Client: The target is arsenate reductase from the Terrabacteria group, with this sequence: MKRVAFICVHNSCRSQMAEAFGRILGLGVMEAYSAGTETRPAINQDAVRIMKEIGVDMELLQKPKLLEDIPAVDIVVTMGCNVSCPLLPCQHREDWGLDDPSGKSDEEFRVVRNLIQAKMKDLLRRLESGAV

The starting design is a 94-residue minibinder: DLLKDYFRKALPGKKGNIVKFMFLDEKGEKHYITLPKKDVEDNFLEAMLSEIGISEKDVEVLAVNKMGDNIFTLTLYDKKKKRNMFVPIRFEVQ

How does it sit on the target?

Consultant: Every structure and outcome here is computed, not measured. The binder lays its strands across target helices and the adjoining loops. Binder Met22, Leu24 and Lys30 gather around target Leu27, while binder Arg90 hydrogen-bonds to that leucine's backbone and forms a salt bridge with target Glu128.

On the helices, binder Pro88 meets target Ile24, binder Ile71 meets target Leu25, and binder Met67 lies against target Phe21 and Ile54. Binder Asn65, Thr73 and Phe86 line the target stretch from Lys52 to Asp57.

Client: What do His31→Gln and Phe86→Leu do for the binder?

Consultant: This mutant ranks higher than the start and becomes the reference, the design that further substitutions are made on and compared with. On the fifth strand, Leu86 touches target Val56, where the phenylalanine covered Lys52, Gly55 and Asp57. Binder Met67 also shifts from target Ile54 toward Ile24. Position 31 has no steady contact before or after, but neither substitution can take the credit alone.

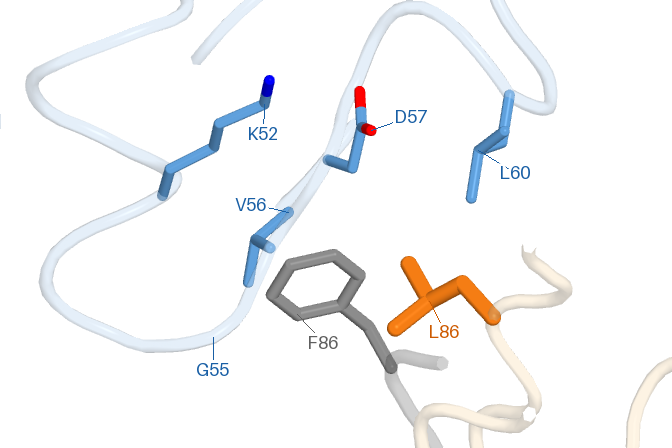
Phe86→Leu by target Lys52, Gly55, Val56 and Asp57, with the old side chain gray, the new one orange and target residues blue. Here and below, any dashes link polar atoms that lie close in one sampled model; some don't hold up in repeat predictions, and the text doesn't count them.

Client: And Met67→Phe?

Consultant: It ranks far higher and is carried forward. In the reference, this third-strand methionine touches target Ile24 and Val56. Phenylalanine keeps both and adds Leu25 and Ile54. Its broad, rigid ring probably fills this hydrophobic patch better than a flexible chain does.

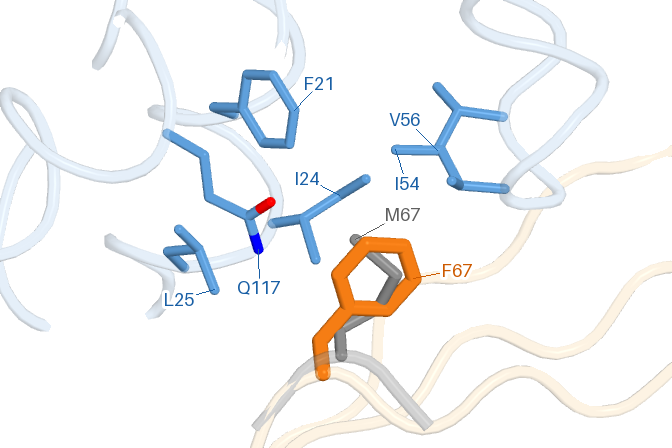
Met67→Phe among target Ile24, Leu25, Ile54 and Val56.

Client: What about Met22→Ile with Ile89→Thr?

Consultant: The pair outperforms the reference in silico, so both are kept. On the first strand, Ile22 holds target Leu27 but gives up methionine's contact with target Gly28. Position 89 only grazes Leu27 either way. Elsewhere, binder Lys30 gains target Leu27 and binder Leu86 gains target Leu60, so the benefit may lie in how the whole sheet settles.

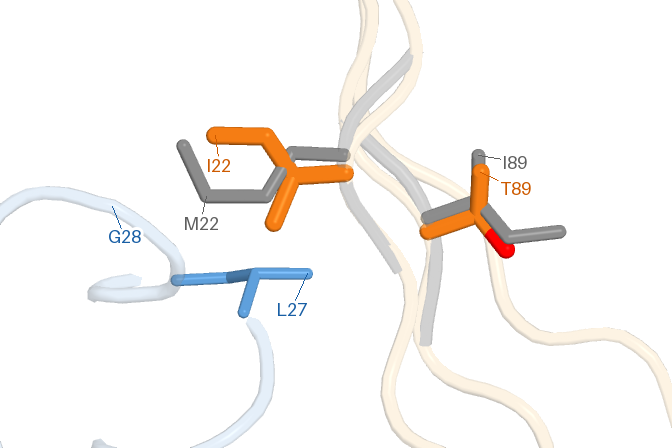
Met22→Ile and Ile89→Thr with target Leu27 and Gly28.

Client: How do Leu86→Tyr and Arg90→His fare?

Consultant: The mutant is expected to be a much weaker binder. Tyrosine trades target Leu60 for Lys52, Gly55 and Asp57. Histidine loses the salt bridge to target Glu128 and hydrogen-bonds to the backbone of target Ile24 instead of Leu27. Binder Phe67, Ile71 and Thr73 all leave Ile24, suggesting a shifted pose.

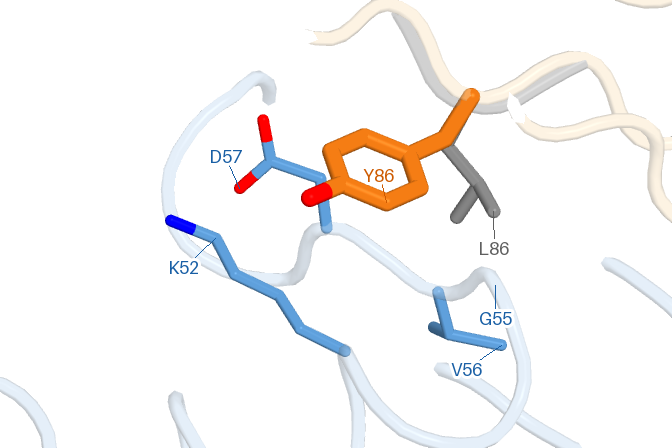
Leu86→Tyr by target Lys52, Gly55, Val56 and Asp57, with the old binder laid onto the new pose.

Client: Phe67→Leu together with Met85→Val?

Consultant: That ranks far lower. Leucine keeps target Ile54 and gains a backbone hydrogen bond to Gln117, but loses Ile24, Leu25 and Val56. Position 85 gives up only a faint touch on target Leu60, so the missing ring is the likelier cause.

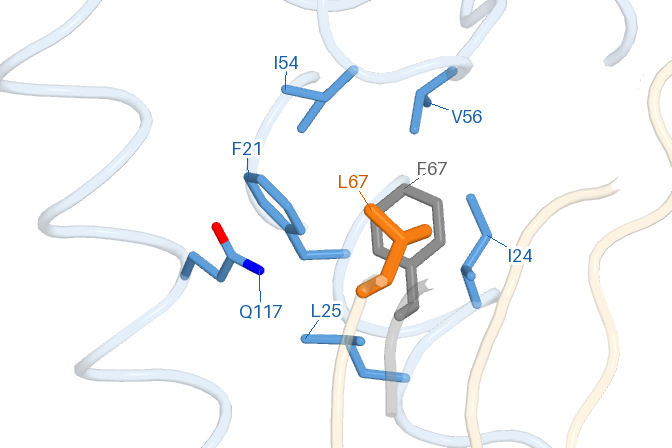
Phe67→Leu with target Ile24, Leu25, Ile54, Val56 and Gln117.

Client: What does Asp25→Glu do?

Consultant: It underperforms in silico. Either acid, on the first strand, scarcely reaches target Leu61. Binder Asn84 and Pro88 actually gain contacts, with target Leu60 and Leu61 respectively, so the contacts don't explain the drop.

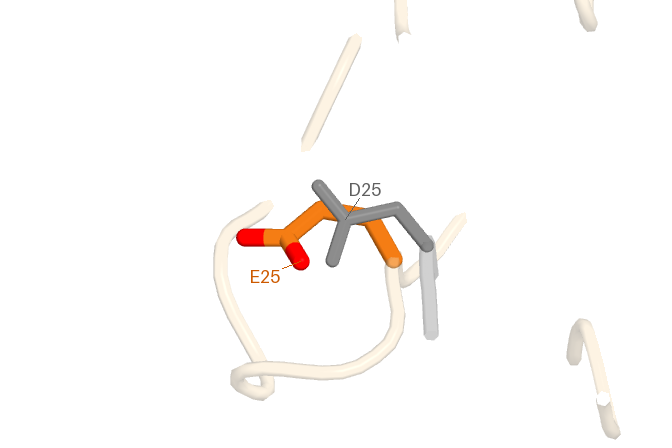
Asp25→Glu, with no target residue near enough to draw.

Client: And Asn65→Arg with Leu86→Ala?

Consultant: A much weaker binder is expected. Arginine exchanges asparagine's contact with target Gly55 for packing against Ile54 and a hydrogen bond to its backbone. Alanine hardly reaches target Leu60, and binder Thr73 loses target Ile24. The lost hydrophobic packing may outweigh the new bond.

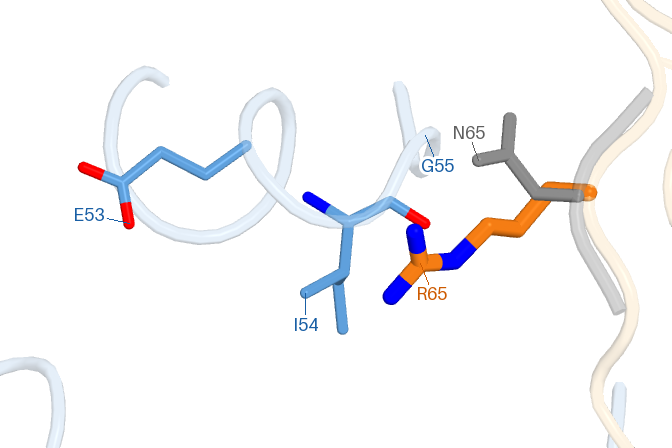
Asn65→Arg beside target Glu53, Ile54 and Gly55.

Client: What happens with Phe67→Val?

Consultant: It ranks far below the reference. Valine retains target Ile24 but lets go of Leu25, Ile54 and Val56. As the only substitution, it suggests that being hydrophobic is not enough here: the side chain must also span the patch.

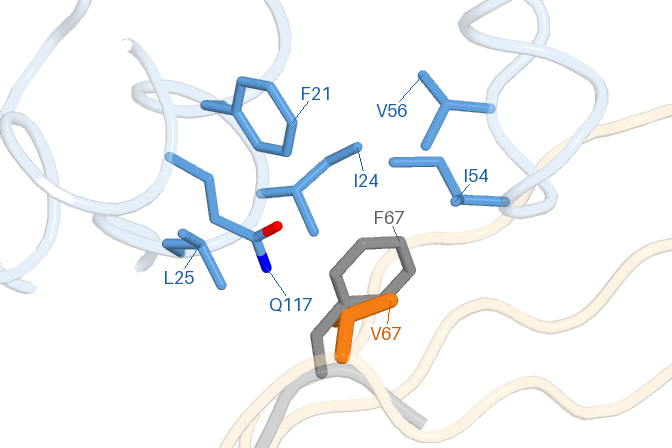
Phe67→Val among target Ile24, Leu25, Ile54 and Val56.

Client: Phe23→Glu plus Ile71→Val?

Consultant: This mutant underperforms badly in silico. On the fourth strand, valine is one carbon smaller and keeps target Ile24 while losing Leu25. Binder position 23 only brushes target Leu27 in either form, though a charge replacing a ring could unsettle the binder's own fold.

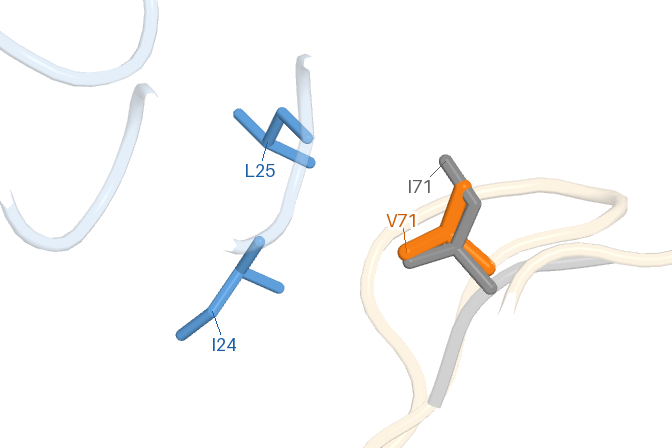
Ile71→Val next to target Ile24 and Leu25.

Client: How about Leu86→Ser and Arg90→Lys?

Consultant: Together they rank far lower. Small, polar serine all but loses target Leu60. Lysine preserves the packing and backbone hydrogen bond at target Leu27, but not the salt bridge to Glu128. A positive charge alone may not replace arginine's reach and forked tip, although the serine clouds that comparison.

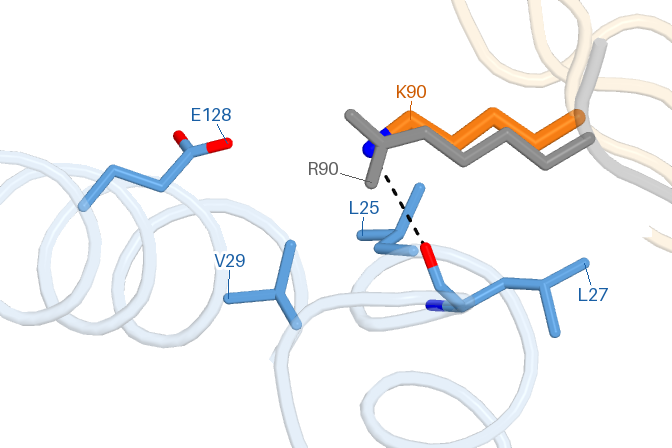
Arg90→Lys with target Leu25, Leu27, Val29 and Glu128.

Client: What of Leu24→Ala?

Consultant: It ranks about level, and the reference stays. Alanine keeps only a trace of leucine's contact with target Leu27, and binder Leu86 slips off target Leu60. Neither contact appears essential, which cautions against blaming other drops on Leu60 alone.

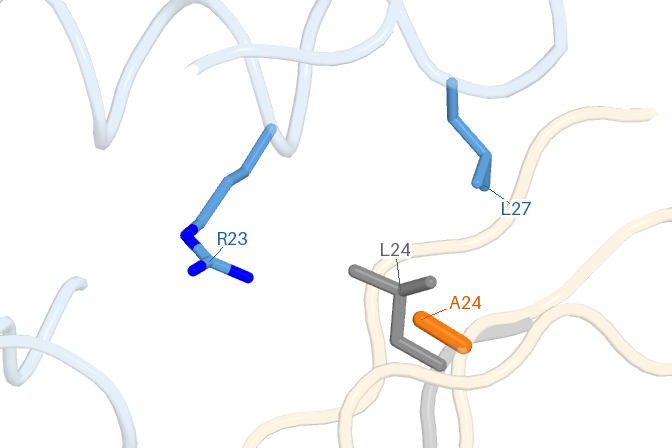
Leu24→Ala near target Arg23 and Leu27.

Client: And the binder's Gly28→Asn with Leu86→Ala?

Consultant: This is expected to bind far more weakly. Position 28, on the second strand, stays at the fringe of target Arg23 and Leu61. Ala86 again draws back from target Leu60 as binder Thr73 loses target Ile24. The repetition points toward the alanine, though replacing glycine might also strain the backbone.

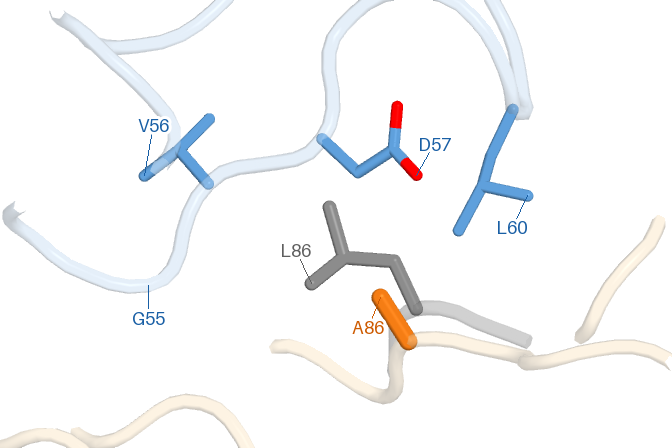
Leu86→Ala with target Gly55, Val56, Asp57 and Leu60.

Client: Ile22→Trp with Phe23→Gln?

Consultant: The mutant ranks much lower. Despite its size, tryptophan only skims target Leu27, where isoleucine sat against it, and binder Lys30 moves from that leucine to target Met1. Position 23 remains marginal. Poorly fitting bulk or the loss of binder Phe23 could be responsible.

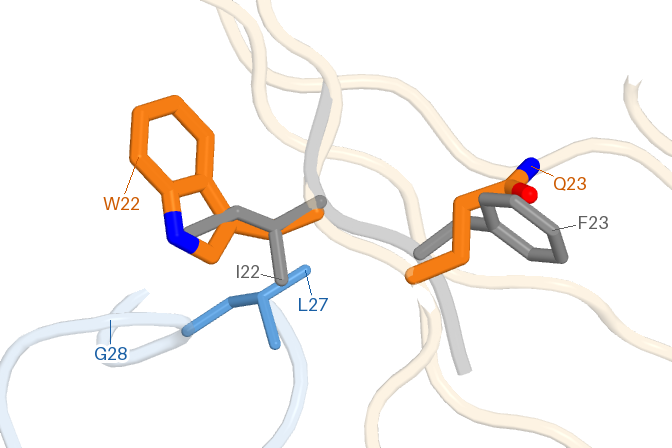
Ile22→Trp and Phe23→Gln by target Leu27 and Gly28.

Client: What if Lys30→Ile accompanies Phe67→Val?

Consultant: In silico, that underperforms by a wide margin. Ile30 keeps target Leu27 and adds Met1, and binder Thr73 gains a hydrogen bond to the backbone of target Gly55. Val67 again holds only target Ile24, and those gains apparently cannot make up for the ring.

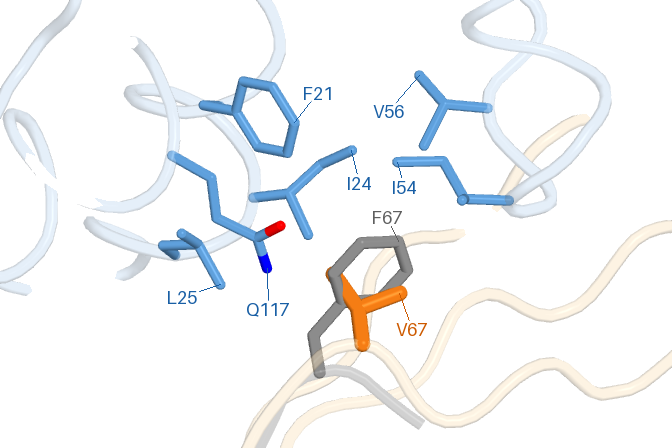
Phe67→Val with target Phe21, Ile24, Leu25, Ile54 and Val56.

Client: How do Ile22→Lys and Asn84→Asp compare?

Consultant: They rank far lower. Lys22 still rests on target Leu27, but binder Lys30 no longer does. Asp84 sits more closely on target Leu60 than asparagine did, yet puts a negative charge near target Asp57. Repulsion there is plausible, as is a cost for placing lysine against a hydrophobic residue.

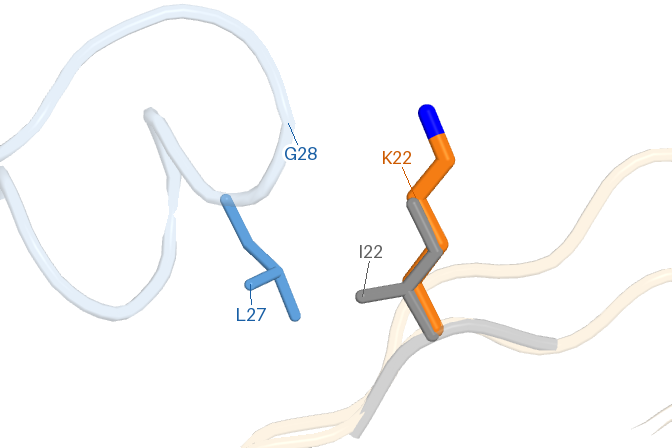
Ile22→Lys beside target Leu27 and Gly28.

Client: And Arg90→Trp alone?

Consultant: It is predicted to be a far weaker binder. Tryptophan still lies against target Leu27, but both the hydrogen bond to its backbone and the salt bridge with target Glu128 vanish. This suggests that arginine's polar interactions matter beyond its packing.

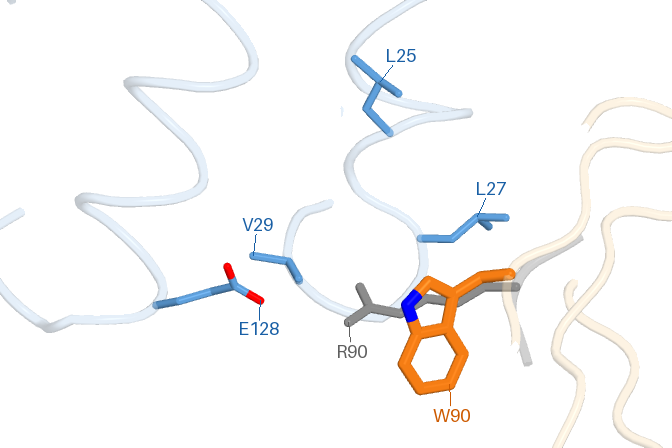
Arg90→Trp with target Leu25, Leu27, Val29 and Glu128.

Client: What about Phe67→Tyr with Arg90→Met?

Consultant: That mutant ranks lower. Tyrosine keeps target Ile24 and Leu25, but swaps packing on Ile54 and Val56 for a hydrogen bond to Ile54's backbone. Methionine touches target Leu27 without arginine's polar bonds. The retained ring, and a new hydrogen bond from binder Lys30 to target Leu27's backbone, may limit the damage.

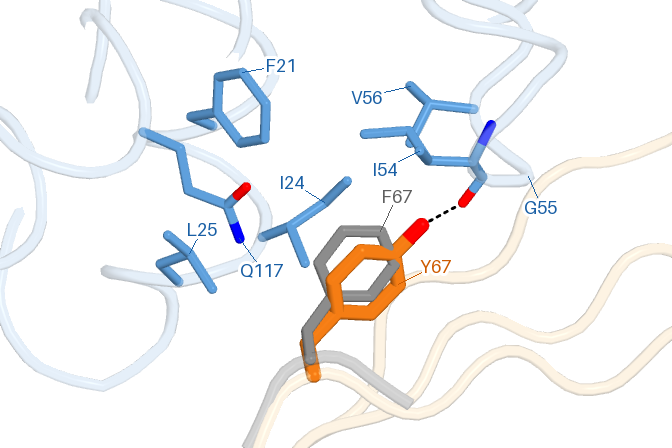
Phe67→Tyr among target Ile24, Leu25, Ile54, Gly55 and Val56.

Client: Leu24→Tyr and Ile71→Thr?

Consultant: They underperform heavily in silico. Tyr24 keeps target Leu27 and adds Arg23, while Thr71 keeps target Ile24 but loses Leu25. Valine at 71 loses the same contact, hinting that isoleucine's reach matters, though neither mutant isolates it.

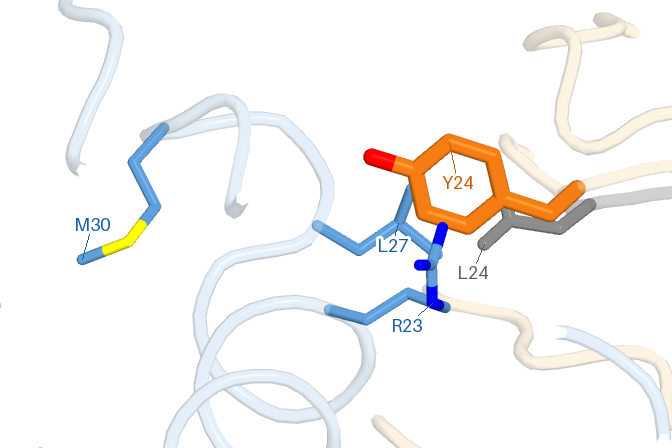
Leu24→Tyr near target Arg23, Leu27 and Met30.

Client: What does Phe67→Asp give?

Consultant: It ranks far lower. The binder cannot be placed with confidence, so there are no new contacts to describe. A short, charged side chain presumably suits target Ile24, Leu25, Ile54 and Val56 poorly, since burial there would strip its water without offering a partner charge.

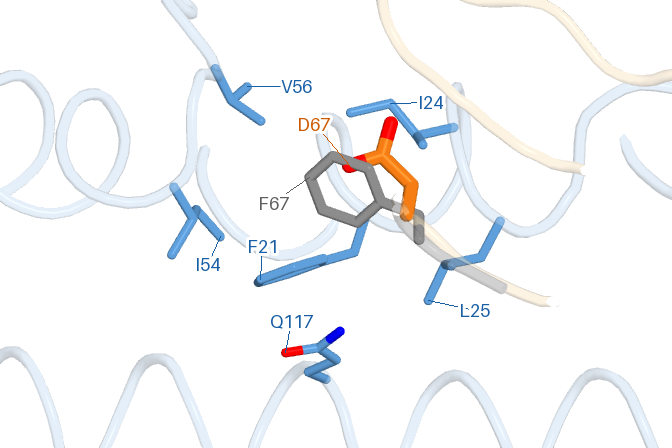
Phe67→Asp laid onto the earlier design's pose, with target Ile24, Leu25, Ile54 and Val56.

Client: Which design comes out best overall?

Consultant: The one carrying Met22→Ile, His31→Gln, Met67→Phe, Phe86→Leu and Ile89→Thr. It ranks far higher than the start, and its predicted interface is confident. Its sequence is: DLLKDYFRKALPGKKGNIVKFIFLDEKGEKQYITLPKKDVEDNFLEAMLSEIGISEKDVEVLAVNKFGDNIFTLTLYDKKKKRNMLVPTRFEVQ

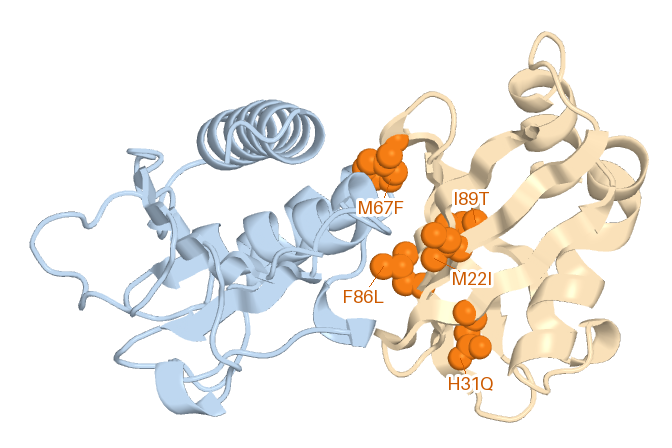
The whole final complex, target pale blue and binder pale orange, with side chains that differ from the start as orange spheres.

Client: So what does this target want from a binder?

Consultant: The predictions most clearly favor phenylalanine at binder position 67, spanning target Ile24, Leu25, Ile54 and Val56, and arginine at 90, linking the backbone of target Leu27 with Glu128. On the less certain evidence of paired substitutions, they favor medium-sized aliphatic side chains around these: binder Ile71 on target Ile24 and Leu25, binder Ile22 on target Leu27, and binder Leu86 on target Leu60. Binder position 24 tolerates alanine.

They argue against smaller or charged residues at 67, giving up arginine at 90 and lengthening binder Asp25. More tentatively, they disfavor shrinking 71 or 86, putting bulk or charge at 22, making binder Phe23 polar, and placing an acid near target Asp57.